# Fitting a minibinder to the toxin Doc

The toxin Doc from Clostridiaceae poses a problem of mixed chemistry. Its largely helical site intersperses aliphatic and aromatic side chains with lysine, arginine and glutamate, so a binder must cover greasy surface while accommodating the charges beside it. The binder here is an 89-residue miniprotein with three helices.

Target sequence: MKYISLEYIIKLHDKMIGITGGSKGIRDIELLKSSIENSRATFGGEDLYPTAESKCANICFNIIKNHAFVDCNKRTGIYVMLMLLEYNNIKLTRCAILA

Starting binder: SKNGNMSAAQISFKLILAAARYLASGEPINPKDLGGISEEDVKEFLEEIERVLEEMAKFFEDDDDEDDDEDAEPNKALKRIIYRWRKAR

Folding the sequences together gives this model.
């Protein structure tokens, strides 16, 4: 799976704050790093998150739950997940979110 | 709306994974994949994702000239997501 850089994730968060408002800043940079790295975690020599979808979902979950940013953690987690899915050729062509 | 629908506390890994699989495949949500989460909760989280995409679409207006970022590849991916989402609506 291809990953995006920590620097890009921070840039993405900054853009989001510019759109929605809210407080800039990273509450805990090491926690943000671990939020991403946990997707590579193994247990008994096996990936805990063996698919691209599961890795991306884990990163989204960790960003939201670890609260690594001062603000917009939910939105940032969702953005990062969507971006990573697309970056790895998992086309999000189904906007079956049709109400 | 988004304020009252899903808090960070209500969002689980299984919920996110179910939504991601649905978005990636376009297949109906398989009850076997839910692992005890409700289809209604998955649907609500998908609506949250749609709200995020709508906000992003305002940022990347279709008719903008674009000469900004050094990280062109990730920005292109984001624009593709928004473009596809708009076409599918």
């Amino acid at each position: 799976m291809k990953y995006i850089s920590l620097e890009y994730i921070i840039k993405l968060h900054d853009k989001m704050i510019g759109i929605t408002g809210g407080s800039k800043g990273i509450r805990d940079i090491e926690l943000l790093k671990s939020s991403i790295e946990n997707s590579r975690a193994t247990f008994g020599g096996e990936d805990l998150y063996p698919t691209a979808e599961s890795k991306c979902a884990n990163i989204c979950f960790n960003i939201i739950k670890n609260h690594a940013f001062v603000d917009c953690n939910k939105r940032t987690g969702i953005y990062v997940m969507l971006m990573l899915l697309e970056y790895n050729n998992i086309k999000l062509t189904r906007c079956a979110i049709l109400a | 709306s988004k304020n009252g629908n899903m808090s960070a506390a209500q969002i689980s890994f299984k919920l996110i994974l179910a939504a991601a699989r649905y978005l990636a495949s376009g297949e109906p949500i398989n009850p076997k994949d839910l692992g005890g989460i409700s289809e209604e909760d998955v649907k609500e989280f998908l609506e949250e994702i749609e709200r995020v995409l709508e906000e992003m679409a305002k940022f990347f207006e279709d008719d903008d000239d674009e000469d900004d970022d050094e990280d062109a590849e990730p920005n292109k991916a984001l624009k593709r997501i928004i473009y596809r989402w708009r076409k599918a609506r």

All structures and binding effects are computed, and however reasonable they look, none has been measured. Each mutant carries two swaps and is compared with the incumbent, the best design so far.

## 1. Glu50→Arg and Ala77→Lys

This mutant is predicted to be neutral. In helix 2, Glu50 rests against toxin Ile97, which arginine only grazes. In helix 3, Lys77 keeps alanine's contact with toxin Glu86 and reaches Tyr87, but forms no salt bridge. The starting design remains the incumbent.

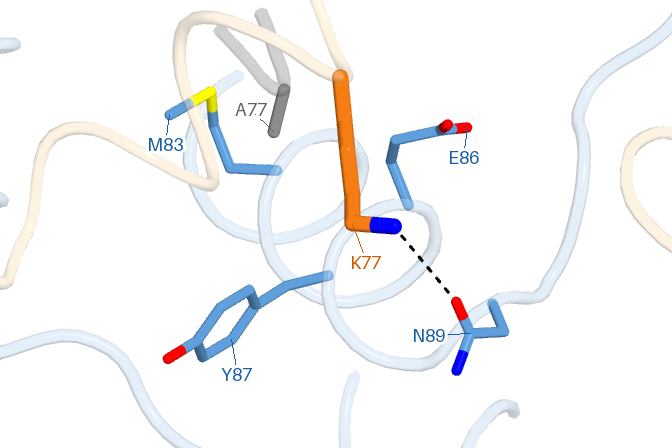
Ala77→Lys near toxin Glu86 and Tyr87, with the old side chain gray, the new one orange and toxin residues blue. Dashes in these pictures mark polar contacts in a single prediction; a bond that most other predictions lack is treated as absent in the text.

## 2. Asp68→Glu and Ile81→Val

The prediction is neutral, and neither swap is kept. Loop position 68 has no lasting toxin contact with either acid. In helix 3, the shorter Val81 gives up toxin Met83 but retains Leu82, Glu86 and Leu92, apparently enough packing.

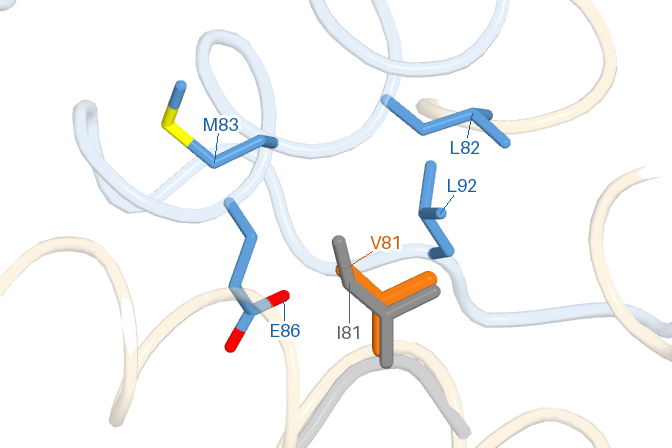
Ile81→Val beside toxin Leu82, Met83, Glu86 and Leu92.

## 3. Glu55→Arg and Arg80→Gln

Together these swaps are predicted to be neutral. Both remove salt bridges: Glu55 in helix 2 loses toxin Arg75, its replacement merely brushing Ile19 and Thr20, while Gln80 in helix 3 touches toxin Glu86 without a charge. Binder Met56 gains toxin Met16 and Ile19, which may compensate. The incumbent stays.

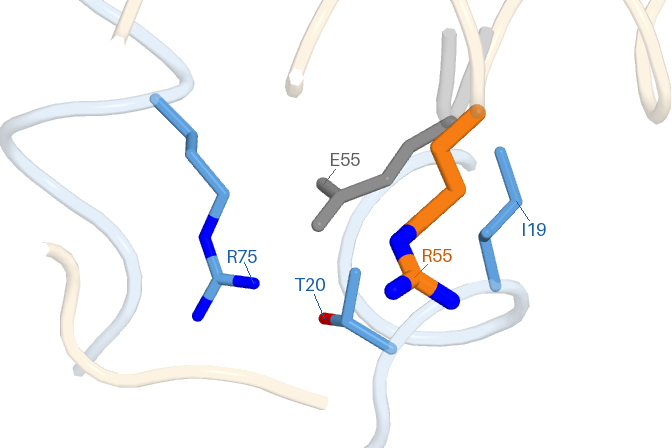
Glu55→Arg with toxin Ile19, Thr20 and Arg75.

## 4. Glu47→Ile and Met56→Ile

A neutral effect is predicted for these helix 2 swaps, which are dropped. Glu47 has no regular partner, and isoleucine there scarcely reaches toxin Leu98. Ile56 lies against toxin Tyr79 as methionine does, exchanging one nonpolar contact for another.

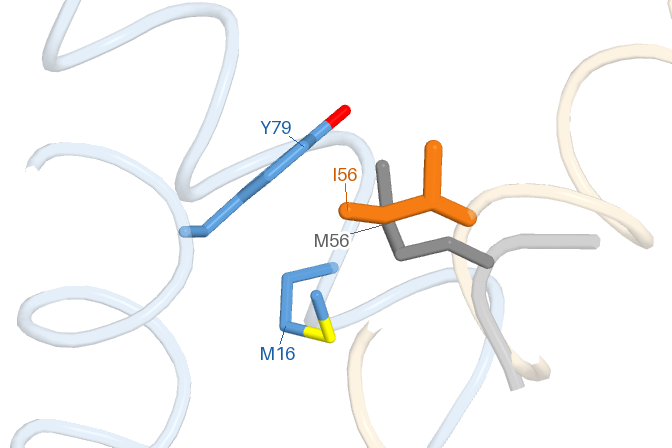
Met56→Ile near toxin Met16 and Tyr79.

## 5. Phe45→Pro and Arg84→Lys

This pair is predicted to be strongly deleterious and is discarded. Lys84 preserves the helix 3 salt bridge to toxin Glu86, but Pro45 loses phenylalanine's packing against toxin Ile78. The binder's N-terminal loop also loses backbone hydrogen bonds to toxin Lys65 and Lys74. Proline is the likelier cause, since it removes an aromatic ring and can disrupt helix 2.

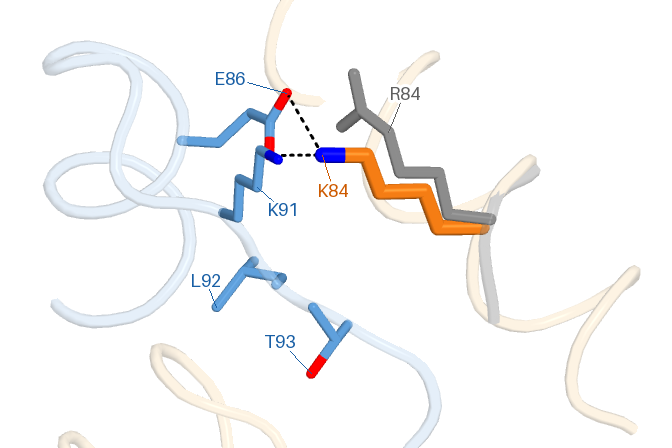
Arg84→Lys with toxin Glu86, Lys91, Leu92 and Thr93.

## 6. Phe13→Thr and Ile16→Trp

The modelled effect is strongly deleterious, so the incumbent stands. In helix 1, Phe13 spans toxin Tyr49, Ala57, Asn58 and Phe61, whereas threonine reaches only Tyr49. Trp16 adds toxin Ile64 and Ile78 to isoleucine's contacts, yet the binder's N-terminal loop loses its backbone hydrogen bonds. Lost aromatic coverage, crowding by tryptophan, or both could be responsible.

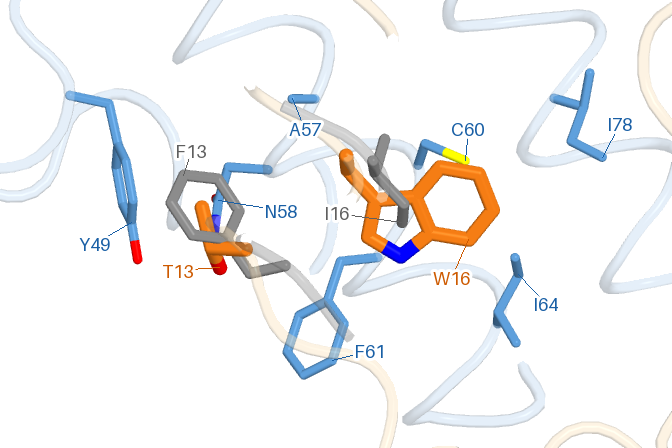
Ile16→Trp and Phe13→Thr among toxin Tyr49, Ala57, Asn58, Phe61, Ile64 and Ile78.

## 7. Leu78→Ile and Ala88→Arg

These helix 3 swaps are predicted to be neutral. Ile78 keeps leucine's contact with toxin Met83 and adds Tyr8. Ala88 hardly meets toxin Cys95, while arginine lies against toxin Arg94, where like charges may offset the added packing. Neither is retained.

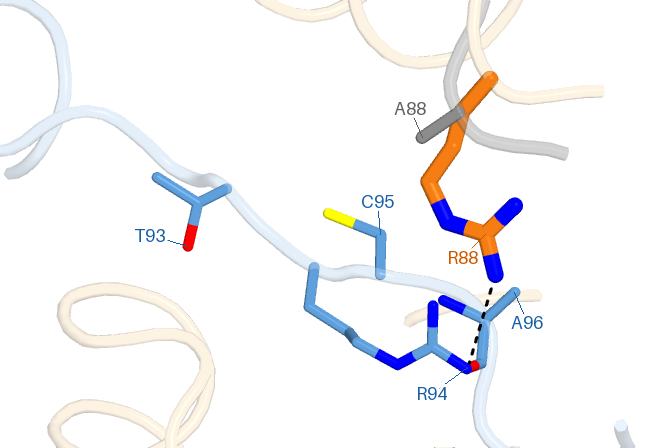
Ala88→Arg beside toxin Thr93, Arg94, Cys95 and Ala96.

## 8. Asp71→Asn and Arg84→His

Neutral is the prediction for this helix 3 mutant, leaving the incumbent in place. Asn71 meets toxin Tyr8 as aspartate does. His84 exchanges the salt bridge to toxin Glu86 for contact with Thr93, suggesting that this bridge is dispensable.

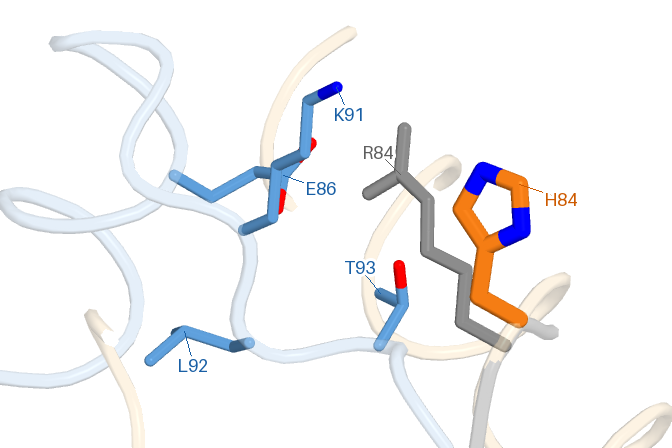
Arg84→His near toxin Glu86 and Thr93.

## 9. Phe60→Leu and Ile81→Phe

The mutant is expected to be neutral and is set aside. Neither residue at position 60 in helix 2 holds a consistent contact. Phe81 keeps toxin Glu86 and Leu92 but loses Leu82 and Met83, while binder Arg84 gains a hydrogen bond to the toxin Leu92 backbone. Extra bulk seems only to redistribute contacts.

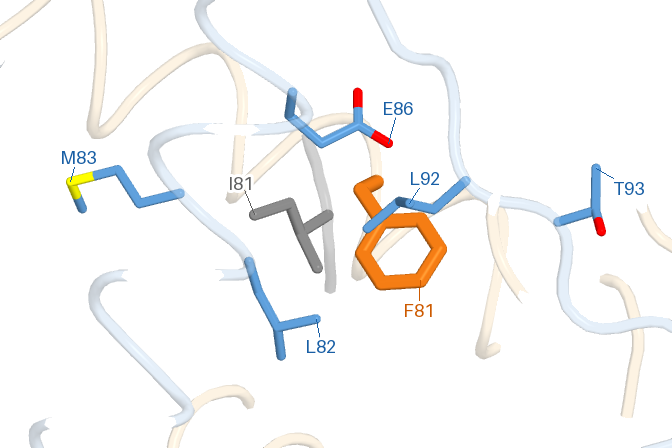
Ile81→Phe with toxin Leu82, Met83, Glu86 and Leu92.

## 10. Leu23→Val and Lys58→Arg

This pair is predicted to be beneficial, and both swaps enter the new incumbent. In helix 1, Leu23 leans on toxin Ile97, whereas Val23 forms a backbone-to-backbone hydrogen bond with toxin Thr93. The smaller side chain may let the main chains approach. Position 58 in helix 2 has no steady partner before or after, making valine the likelier contributor, although it is not tested alone.

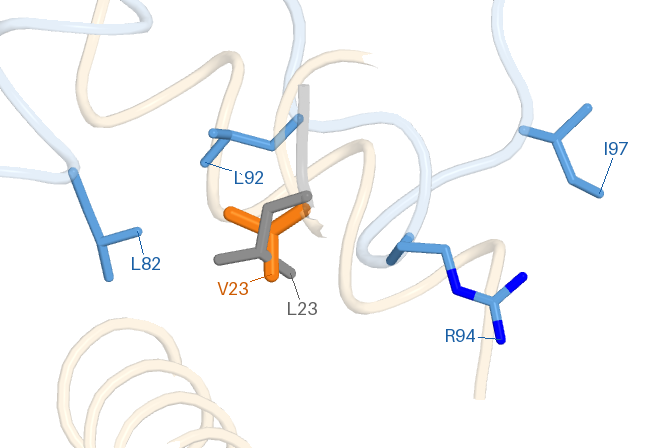
Leu23→Val near toxin Leu82, Leu92, Arg94 and Ile97.

## 11. Val23→Gln and Asp71→Ile

A strongly deleterious effect is predicted, and the incumbent holds. Gln23 replaces valine's backbone pairing with hydrogen bonds to toxin Thr93 and the Lys91 backbone. Ile71 loses toxin Tyr8 and the salt bridge that Asp71 makes to Lys11 in the incumbent. The binder shifts, and its Ile16, Leu17 and Ile49 each lose nonpolar packing, which the new polar bonds apparently cannot repay.

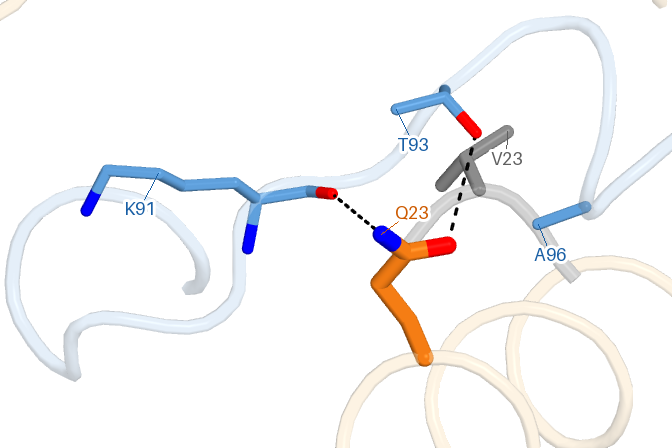
Val23→Gln with toxin Lys91, Thr93 and Ala96, the old binder laid onto the new pose.

## 12. Tyr22→Trp and Asp71→Glu

These swaps are predicted to be deleterious and are rejected. In helix 1, Trp22 reaches toxin Ile97, where the incumbent's tyrosine has no stable contact. Glu71 keeps its charge but loses toxin Tyr8 and Lys11. Since asparagine is tolerated in mutant 8, length may matter more than charge here, though tryptophan could share the blame.

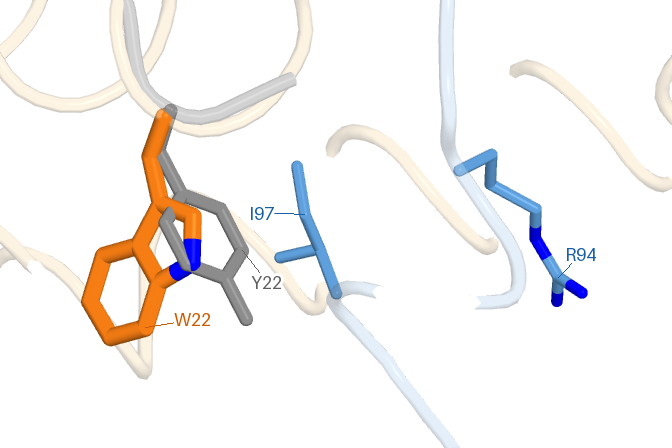
Tyr22→Trp beside toxin Arg94 and Ile97.

## 13. Leu53→Phe and Leu78→Ile

The predicted outcome is deleterious, so neither swap survives. In helix 2, Phe53 keeps toxin Leu82 and adds Leu92, while Ile78 again adds toxin Tyr8. However, binder Glu55 loses a hydrogen bond to toxin Tyr79, and binder Ile81 loses toxin Met83. Ile78 is tolerated in mutant 7, which points tentatively to the ring displacing its neighbours.

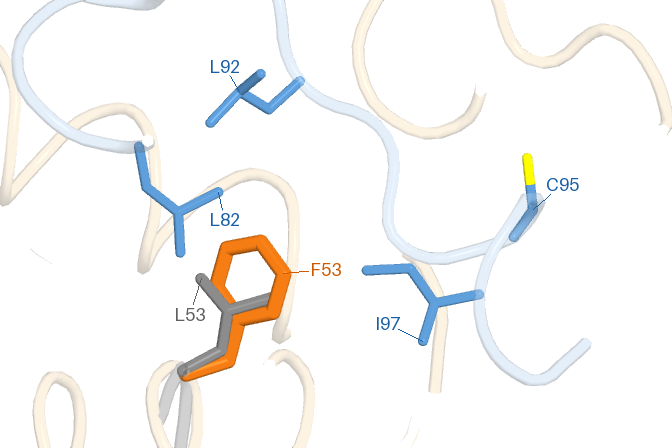
Leu53→Phe among toxin Leu82, Leu92, Cys95 and Ile97.

## 14. Glu55→Gln and Met56→Val

This mutant is computed to be deleterious, and the incumbent is retained. Gln55 gives up both the salt bridge to toxin Arg75 and the hydrogen bond to Tyr79, while the shorter Val56 still touches Tyr79. Mutant 3 loses the same bridge without penalty, so charge alone is an incomplete explanation. The lost hydrogen bond or reduced bulk may contribute.

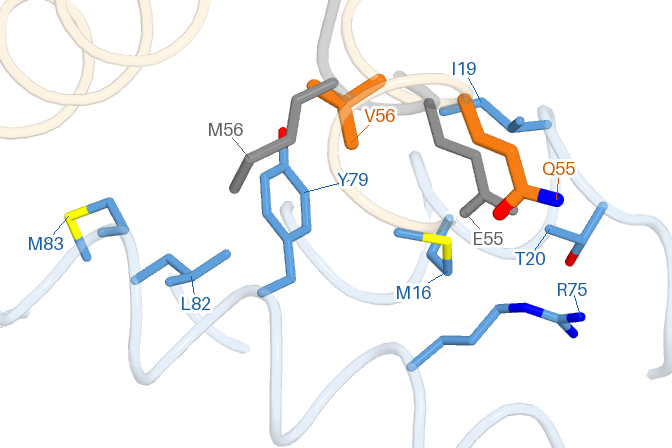
Glu55→Gln and Met56→Val near toxin Met16, Ile19, Arg75 and Tyr79.

## 15. Ile16→Met and Leu17→Gly

For these helix 1 swaps the prediction is strongly deleterious, and both are dropped. Met16 keeps toxin Cys60 and Phe61, trading Ala57 for Ile64. Leu17 covers toxin Glu53, Ser54 and Ala57, but glycine only skims Ala57. Glycine both strips away packing and favors helices poorly, making it the more probable cause.

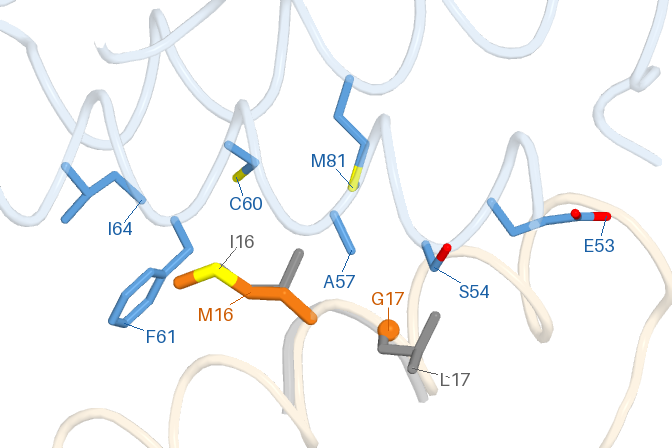
Ile16→Met and Leu17→Gly with toxin Glu53, Ser54, Ala57, Cys60, Phe61 and Ile64.

## 16. Val23→Thr and Arg84→Gln

The pair is predicted to be strongly deleterious, leaving the incumbent unchanged. Thr23 abandons the backbone pairing with toxin Thr93 and bonds to the Lys91 backbone. Gln84 loses toxin Glu86 and Lys91 without finding another partner. The binder shifts, shedding nonpolar contacts as in mutant 11. Both mutants make position 23 polar, which may draw it toward toxin Lys91 at the expense of packing elsewhere.

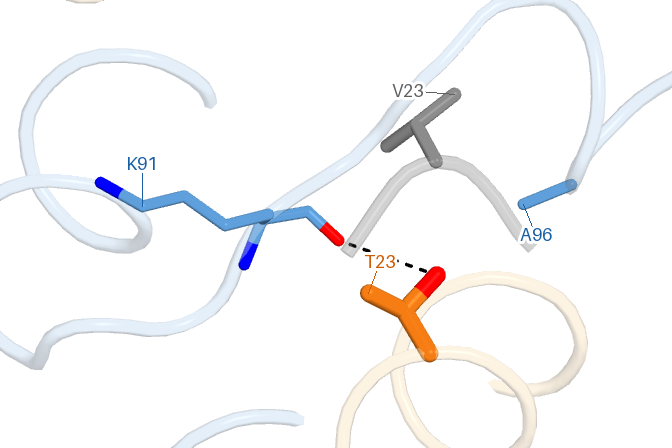
Val23→Thr near toxin Lys91 and Ala96, the old binder laid onto the new pose.

## 17. Phe13→Leu and Leu53→Arg

A deleterious result is predicted, and neither swap is adopted. Leu13 touches the same toxin residues as phenylalanine, though with a smaller surface. Arg53 keeps toxin Leu82 and bonds to the Thr93 backbone, but brings charge to a nonpolar patch. Binder Asp71 also loses toxin Tyr8 and Lys11. Either swap could account for the decline.

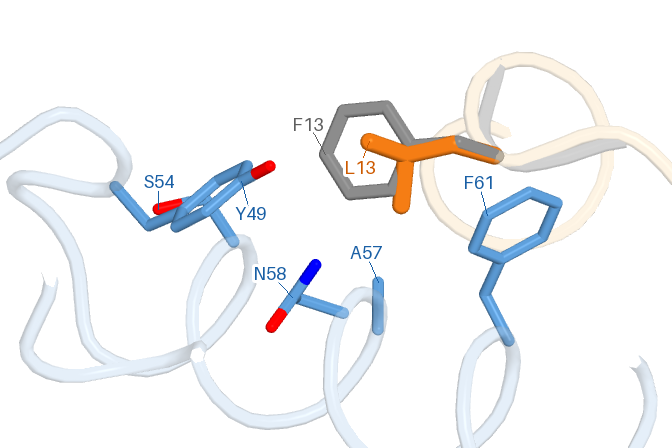
Phe13→Leu among toxin Tyr49, Ser54, Ala57, Asn58 and Phe61.

## 18. Ala20→Val and Arg84→Met

These swaps are predicted to be beneficial, and both are kept. In helix 1, Ala20 hardly reaches toxin Glu53 and Met81, while valine packs against both and against Leu85. Met84 forfeits the salt bridge to toxin Glu86, but removes a positive charge beside toxin Lys91 and settles against Leu92 and Cys95. Both plausibly improve the nonpolar fit, and their shares cannot be separated.

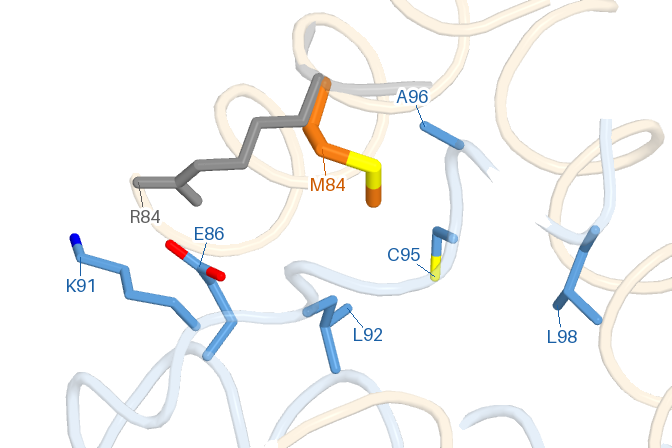
Arg84→Met with toxin Glu86, Lys91, Leu92 and Cys95.

## What Doc asks of a binder

The best design is mutant 18, which carries Ala20→Val, Leu23→Val, Lys58→Arg and Arg84→Met. It is predicted to improve on the start, with a confidently modelled interface.

Final binder: SKNGNMSAAQISFKLILAAVRYVASGEPINPKDLGGISEEDVKEFLEEIERVLEEMARFFEDDDDEDDDEDAEPNKALKRIIYMWRKAR

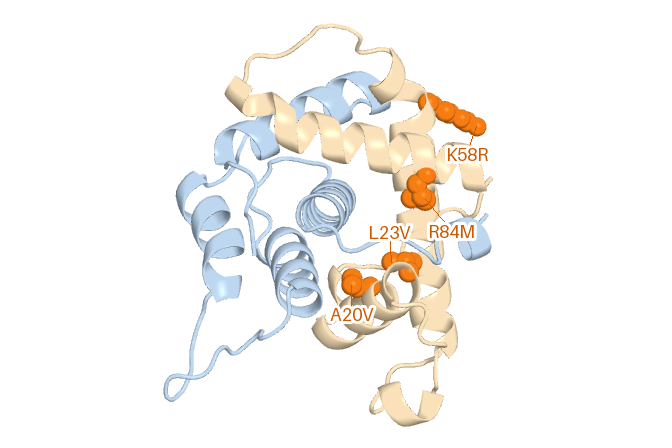
The final complex, with the toxin pale blue, the binder pale orange and side chains that differ from the start as orange spheres.

The predictions favor nonpolar side chains of well-matched size. In binder helix 1, Phe13, Ile16 and Leu17 cover the surface around toxin Ala57 and Phe61, and Val20 extends it to toxin Met81 and Leu85. Position 23 appears to suit a small nonpolar residue that permits backbone pairing with toxin Thr93 and Arg94. Binder Phe45, Leu53 and Met56 cover toxin Ile78, Leu82 and Tyr79, and binder Met84 suits toxin Leu92 and Cys95.

Among polar contacts, the predictions favor keeping the N-terminal loop's backbone bonds to toxin Lys65 and Lys74, a short side chain such as Asp71 beside toxin Tyr8 and Lys11, and, less firmly, Glu55 beside toxin Arg75 and Tyr79. Although every swap is tested in a pair, the predictions argue against proline or glycine in the contacting helices, a polar residue at binder position 23, a smaller one at 13, and bulky replacements at 16 or 53.